The target is arsenate reductase from Actinomycetes.

Target sequence: MSMTNWAPEACTLPTAEQPFRVAEFDSLFAEHLQRVTRVDPATLDLTLAAEAHDTAADLTARETECCSFFRFELTPDGEHLGLRITVPPAHVDVLDALSARYG

Starting minibinder sequence: NINFLISPRMSEAQVRRRARRLGLRMDDRLLELINRVYDLNESGRFSDKDVDRIRDLAERVARRQARGRDYEVHVAVKDGKIMVLITIAPP

Predicted structure:
């Protein structure tokens, strides 16, 4: 099974850096991800541990810089951190890939 | 997969802690790889030959840690800093 980049054509991240970005998300979620909810085809809700806040904020900001179609919203909530990911309809397949990888 | 990342966004202590959490053997070669990447990045001055040496060392580390499993080594330079990623297939 080949691992596919979730948005190679719409993103400006150089190919050499893509494995590193995927590994950053993998590490963040392996350590802090508690729940994944597909709210609708264009919206994915992730629940993280509150300790993830600074790391998640930095990583998602950098992801938006290279893949501007992502909308990341962080909502601190006590011991939890909500991370909502929204994409345009043209990029629903990106959320499919993320949901398959982490859900 | 085990994803072991050495990134300038992580402190050396964070990298060592992550290696332990991933179950990697904390042997001399792994510690050497970590130390040398951070030394080169702190200096801010390294050549393509230095990067090649890091890649060779990372390959030897990955091979030993993988214990016969498939692995990949990625080494890149971004904003003047070396990054290393070792991935090892599950048992």
């Amino acid at each position: 099974m080949s691992m596919t980049n979730w948005a190679p054509e719409a993103c400006t991240l150089p190919t050499a850096e893509q494995p590193f970005r995927v590994a950053e998300f993998d590490s963040l979620f392996a350590e802090h991800l508690q729940r994944v909810t597909r709210v609708d085809p264009a919206t994915l809700d992730l629940t993280l541990a509150a300790e993830a806040h600074d790391t998640a904020a930095d990583l998602t900001a950098r992801e938006t810089e290279c893949c501007s179609f992502f909308r990341f919203e962080l909502t601190p909530d006590g011991e939890h951190l909500g991370l909502r990911i929204t994409v345009p309809p043209a990029h629903v397949d990106v959320l499919d890939a993320l949901s398959a990888r982490y859900g | 997969n085990i994803n072991f990342l050495i990134s300038p966004r992580m402190s050396e202590a964070q990298v060592r802690r992550r290696a332990r959490r991933l179950g990697l053997r904390m042997d001399d070669r792994l510690l050497e790889l970590i130390n040398r990447v951070y030394d080169l990045n702190e200096s801010g001055r390294f050549s393509d030959k230095d990067v090649d040496r890091i890649r060779d060392l990372a390959e030897r580390v990955a091979r030993r840690q993988a214990r016969g499993r498939d692995y990949e080594v990625h080494v890149a330079v971004k904003d003047g800093k070396i990054m290393v990623l070792i991935t090892i297939a599950p048992p």

All structures and binding outcomes described here were computed predictions, and none was measured experimentally.

Step 1 tried R9W, which was predicted to bind more loosely than the starting design, the initial reference. In a binder loop, R9 had formed a salt bridge with target D58 while lying against the similarly charged target R62. Tryptophan removed the charge and added a bulky ring, but the variant could not be placed on the target with confidence, so the cause remained uncertain. R9 was retained.

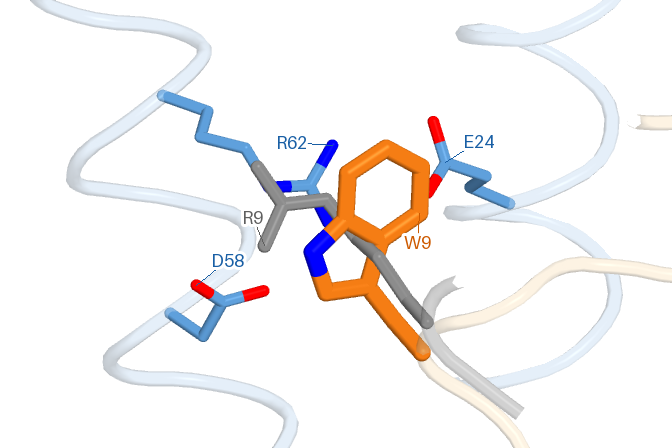
R9W near target E24, D58 and R62, with the old side chain in gray, the new one in orange and target residues in blue. The close-ups each come from a single predicted structure, whose polar contacts are dashed; the text goes by what most predictions agree on, which may be fewer bonds.

When A76L was made in step 2, the binder was predicted to bind better. On the binder's second strand, A76 had touched only target F20, whereas leucine reached both F20 and E17. Binder L5 also gained contacts with target A23 and E24. The larger hydrophobic side chain probably filled space beside the aromatic ring that alanine had left open. This variant became the reference.

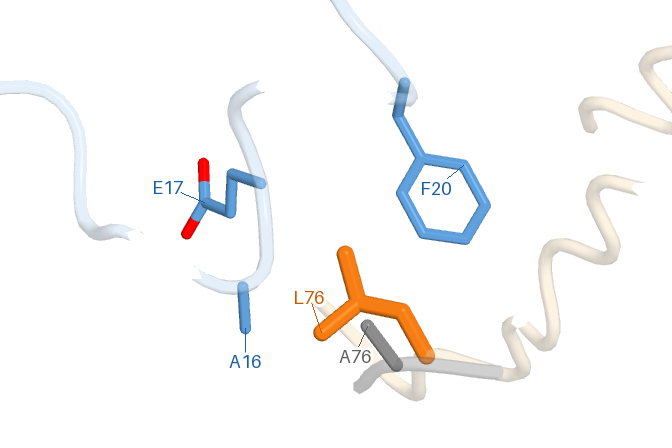
A76L with target A16, E17 and F20.

With N35D+R64K in place in step 3, the binder appeared to match the reference in predicted binding. These positions, in the binder's second and third helices, made no lasting contact with the target before or after, which fitted the lack of effect. Neither replacement was carried forward from this step.

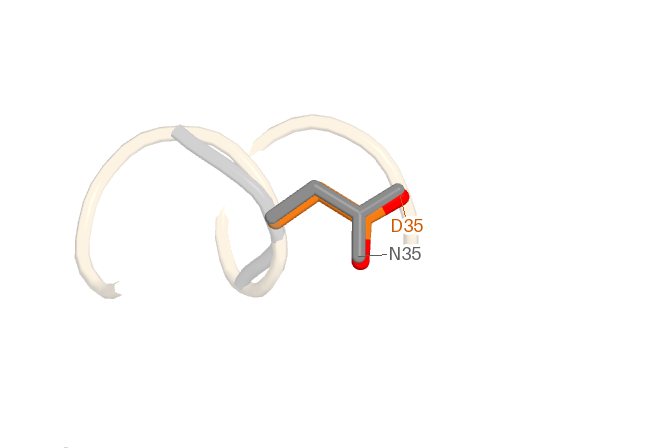
N35D, with no target residue near enough to be drawn.

In step 4, the R9H+T87E variant's computed affinity was higher than that of the reference. Histidine in the loop still rested against target R62, giving up the salt bridge to target D58 but also ending the close approach of two positive charges. Position 87, on the binder's third strand, had no steady partner on the target in either form, and binder L85 lost its contact with target A23. Relief of repulsion was a plausible explanation, although neither replacement was tested alone. Both entered the reference.

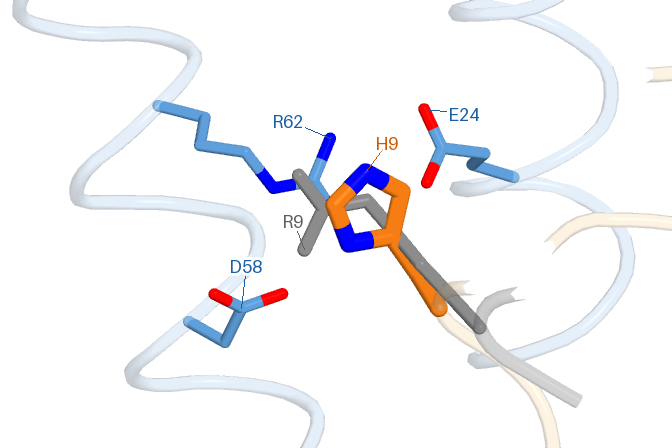
R9H with target E24, D58 and R62.

For the K78H variant in step 5, predicted affinity fell relative to the reference. K78, on the binder's second strand, had lain along target E17 and formed a salt bridge with it. Histidine, shorter and mostly uncharged, only grazed that glutamate, which suggested that the position needed lysine's reach and positive charge. K78 stayed.

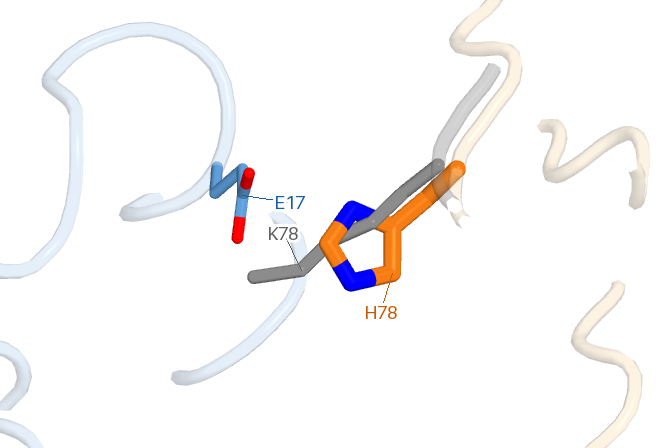
K78H with target E17.

Step 6, M83H, seemed neutral for predicted binding. On the binder's third strand, methionine and histidine both sat against target F20, so a flat ring could apparently stand in for a flexible nonpolar chain on this side of the phenylalanine. The reference was unchanged.

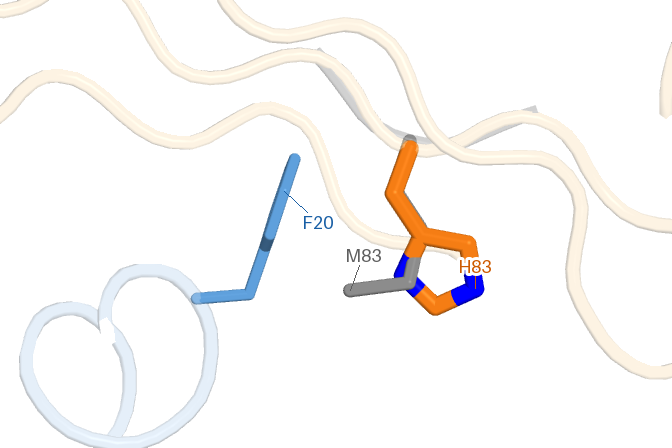
M83H with target F20.

Step 7 combined Y38F+R64K+H74M+M83H, and modelled binding was tighter than for the reference. On the binder's second strand, H74 had by then been touching only target F20, while methionine covered both P19 and F20. Binder H83 kept the contact with target F20, and binder Q14 gained a hydrogen bond to target T55. The binder's helical positions 38 and 64 stayed off the interface.

Methionine's fit to the nonpolar proline and phenylalanine was an attractive explanation, since M83H alone and R64K alongside N35D had made little difference. H74M was not isolated, however, so the gain belonged to the set. All four replacements were carried into the new reference.

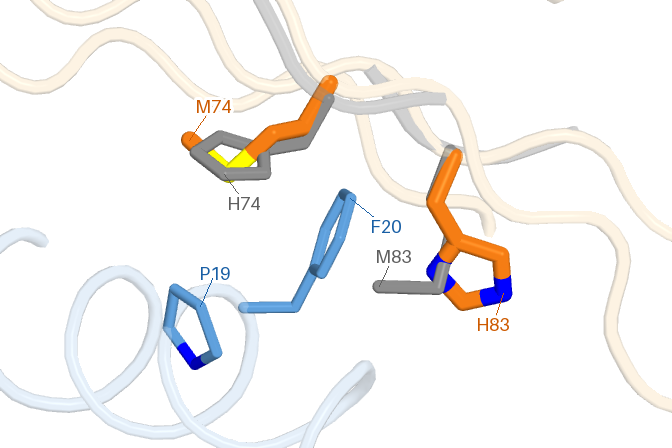
H74M+M83H with target P19 and F20.

When M74R was made in step 8, the binder was predicted to bind worse. Arginine still lay against target P19 and F20, but it brought a charge to a nonpolar patch, probably at the cost of shedding water. Elsewhere, binder N3 lost its packing against target A23 and D26, and binder R18 lost its hydrogen bond to target S27. A new salt bridge from binder R21 to target E31 did not make up the difference, and M74 was kept.

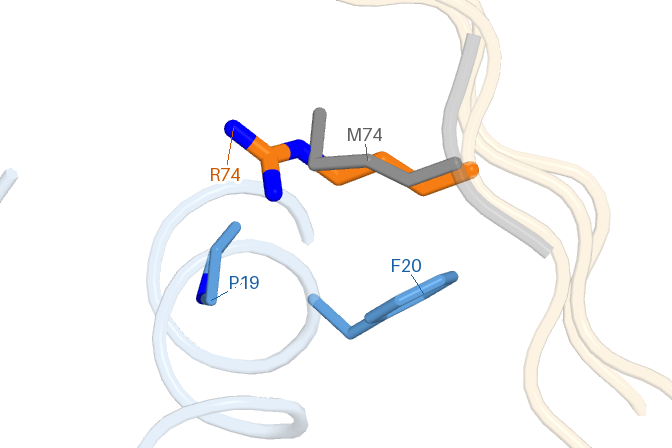
M74R with target P19 and F20.

With S7A+R18A+M74A+K78E in place in step 9, the binder was predicted to underperform the reference by a wide margin. In the binder's loop, A7 lost serine's faint touch on target E24, and in its first helix, A18 lost arginine's hydrogen bond and packing with target S27. Binder A74 reached target F20 but no longer P19, while binder E78 put a negative charge beside target E17 in place of a salt bridge.

Packing also disappeared between binder N3 and target A23 and D26, and between binder H9 and target R62. Harm from the charge reversal would agree with step 5, but the contributions could not be separated. The set was dropped.

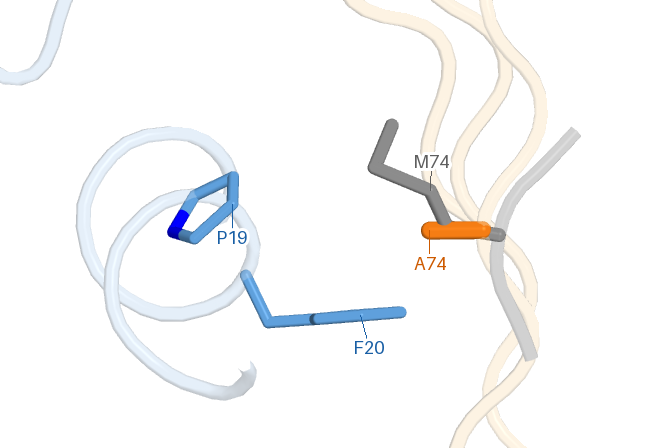
M74A with target P19 and F20.

In step 10, the N3S variant's modelled affinity was lower than that of the reference. On the binder's first strand, N3 had packed against target A23 and D26 and hydrogen-bonded to D26. Serine, apparently too short to do the same, only brushed A23. Binder Q14 and R18 also lost their contacts with target T55 and S27, respectively, although binder R21 gained a salt bridge to target E31. N3 stayed.

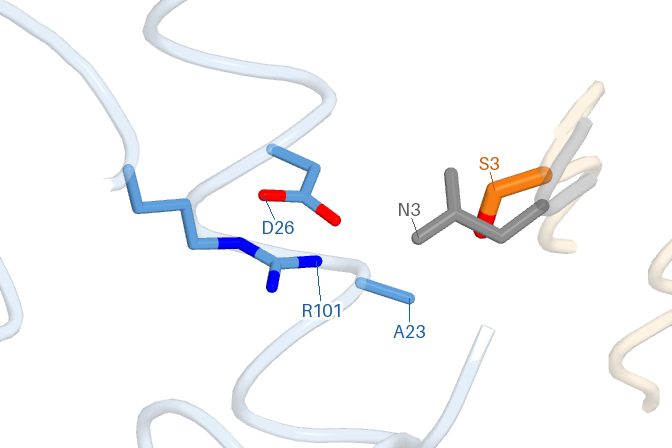
N3S with target A23, D26 and R101.

For the Q14L variant in step 11, predicted affinity fell. Q14, in the binder's first helix, had hydrogen-bonded to target T55. Leucine's side chain could not make that bond and settled against target E31. Binder R18 and R21 both gained salt bridges to that glutamate, but R18 lost its hydrogen bond to target S27, and binder N3 lost its packing on target A23 and D26. The original polar contacts may have seated the binder better than the extra charge pairs did. The replacement was not kept.

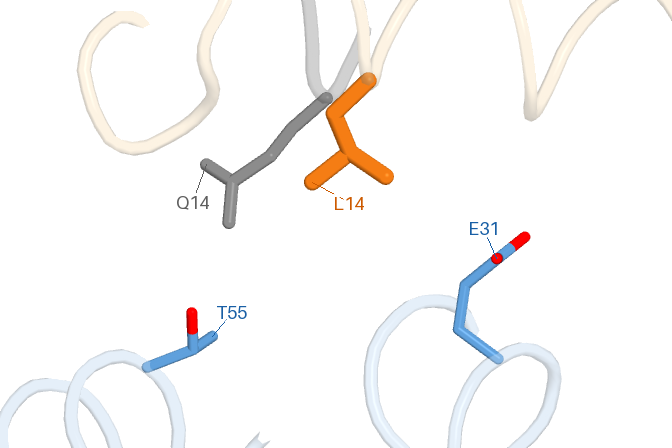
Q14L with target E31 and T55.

Step 12, R18K+L76Q, seemed to hurt predicted binding badly. Binder K18 was well connected, with hydrogen bonds to the side chain and backbone of target S27 and a salt bridge to target E31. Binder Q76 kept target F20 but lost E17, and it set a polar amide where leucine had offered a nonpolar surface. The packing of binder N3 and the bond from binder Q14 to target T55 were lost too. Step 2 made the loss of leucine the likelier cause, without proving it. Both replacements were discarded.

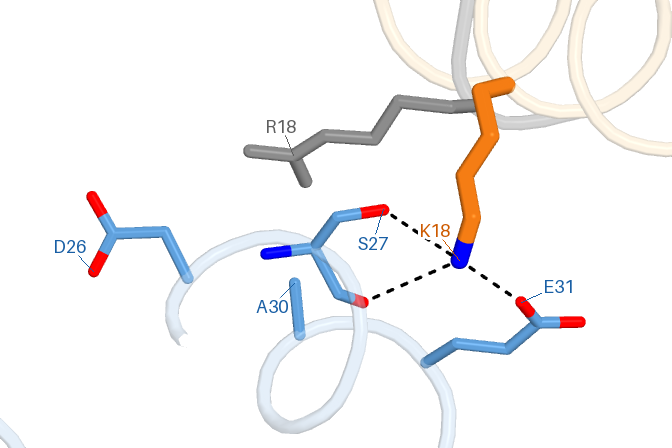
R18K with target D26, S27, A30 and E31.

Step 13 tried L5K, and computed binding was far looser than for the reference. L5, on the binder's first strand, had nestled among target F20, A23 and E24. No reliable bound arrangement emerged for the variant, so there were no new contacts to inspect. Lysine might in principle have paired with target E24, but burying a charge beside F20 and A23 probably cost more than that could return. L5 was retained.

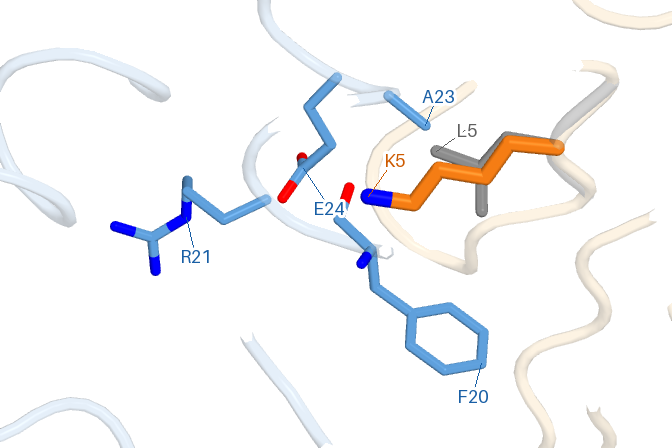
L5K laid onto the earlier design's pose, with target F20, R21, A23 and E24.

When L5V was made in step 14, the binder was predicted to bind about equally well. Valine touched only target A23, while binder S7 picked up packing against target E24. Binder R18 lost its hydrogen bond to target S27, and binder M74 lost contact with target P19. The contacts did not fully explain why these losses cost so little, but comparison with L5K suggested that nonpolar character mattered more here than leucine's full size. The reference kept L5.

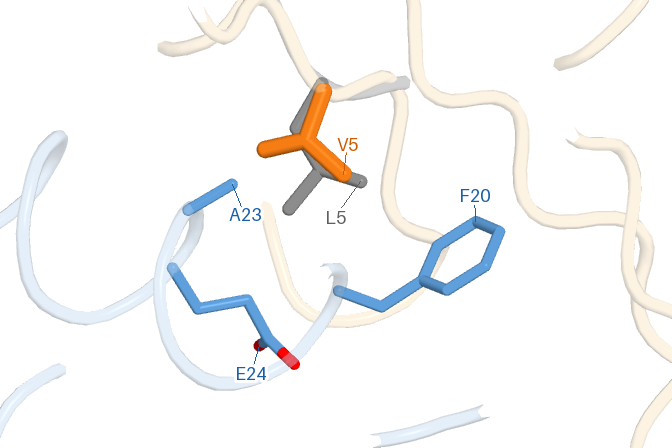
L5V with target F20, A23 and E24.

With N3D+R18K in place in step 15, the binder fell far short of the reference in predicted binding. Aspartate was close to asparagine in shape, but it exchanged a hydrogen bond donor for a negative charge next to target D26. Binder K18 touched target S27 without hydrogen-bonding to it, and binder Q14 lost its bond to target T55. Repulsion between the aspartates was a likely contributor. Still, R18K was also present in the large loss of step 12 and could not be cleared. Neither replacement was kept.

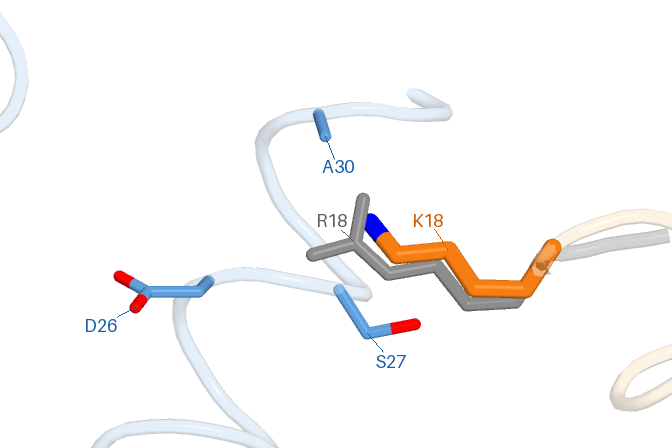
R18K with target D26, S27 and A30.

In step 16, the S7Q+L76V variant's computed affinity was much lower than that of the reference. Glutamine in the loop made fuller contact with target E24 than serine had. Valine on the strand kept target F20 but touched A16 in place of E17. Binder H9, Q14 and R17 lost their respective interactions with target R62, T55 and E31. Valine may have lacked leucine's reach, as alanine apparently had, or the larger loop residue may have shifted the binder. The pair was dropped.

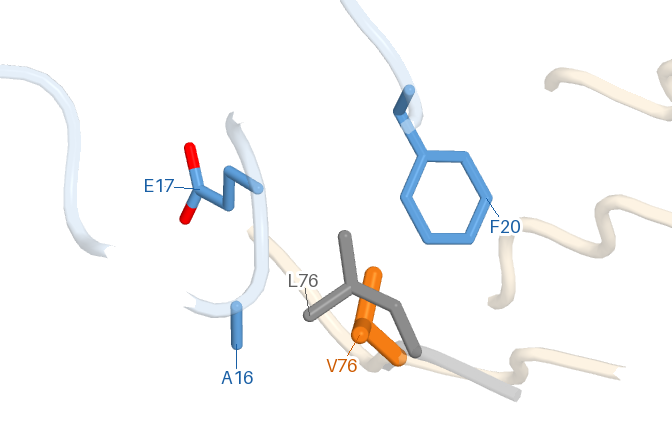
L76V with target A16, E17 and F20.

For the L5M+S7G+R17K+L85M variant in step 17, predicted affinity fell steeply. Binder M5 held target F20 and E24 but lost A23, which M85 on the binder's third strand added to its contacts with target P19 and F20. Binder G7 no longer touched the target, and K17 in the first helix lost arginine's salt bridge to target E31. The packing of binder N3 and the hydrogen bond of binder Q14 also went. A more flexible loop, the missing salt bridge or altered packing could each have contributed, and the reference stood.

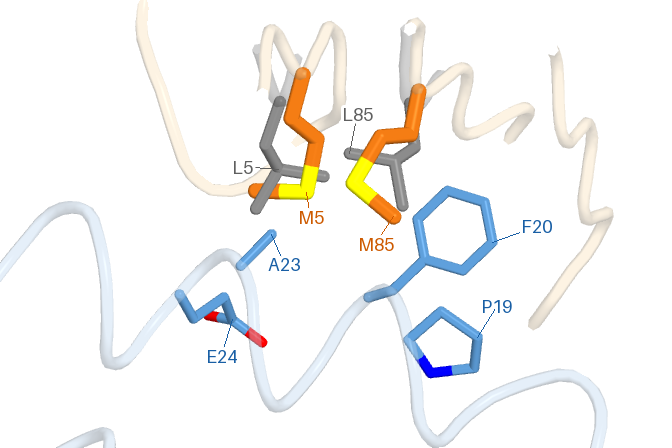
L5M+L85M with target P19, F20, A23 and E24.

The best design overall was the reference from step 7, carrying R9H+Y38F+R64K+H74M+A76L+M83H+T87E. It was predicted to bind far better than the starting design, and its interface was modelled with confidence.

Final sequence: NINFLISPHMSEAQVRRRARRLGLRMDDRLLELINRVFDLNESGRFSDKDVDRIRDLAERVARKQARGRDYEVMVLVKDGKIHVLIEIAPP

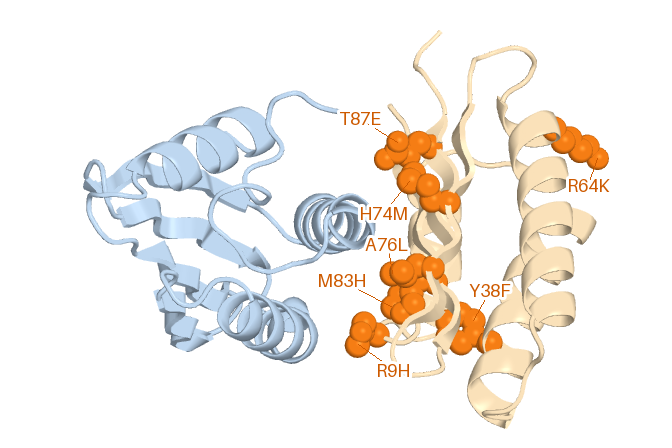
The whole final complex, with the target in pale blue, the binder in pale orange and side chains that differ from the start as orange spheres.

The predictions favored a binder whose strands surrounded target F20 and its neighbor P19 with mostly nonpolar side chains, here L5, M74, L76, H83 and L85. Leucine at binder position 76 had the clearest support, as the only replacement that helped on its own. Position 5 accepted leucine or valine, position 83 accepted methionine or histidine, and methionine outperformed arginine at position 74.

Around that patch, the predictions favored matched polar partners, especially a long, positive side chain at binder position 78 for target E17 and a neutral amide at position 3 for target D26. In the best design, the binder's first helix added Q14 against target T55, R17 against target E31, R18 against target S27 and R21 against target A30 and E31, although only Q14 among these was tested alone. The mostly uncharged binder H9 lay beside target R62.

The predictions disfavored charges in the nonpolar patch at binder positions 5 and 74, shorter side chains at 3 and 78, leucine at 14 and tryptophan at 9. On the weaker evidence of combined replacements, they also disfavored acidic residues facing target E17 or D26, and a polar or smaller residue at binder position 76. Extra salt bridges to target E31 did not rescue variants that lost packing or hydrogen bonds elsewhere.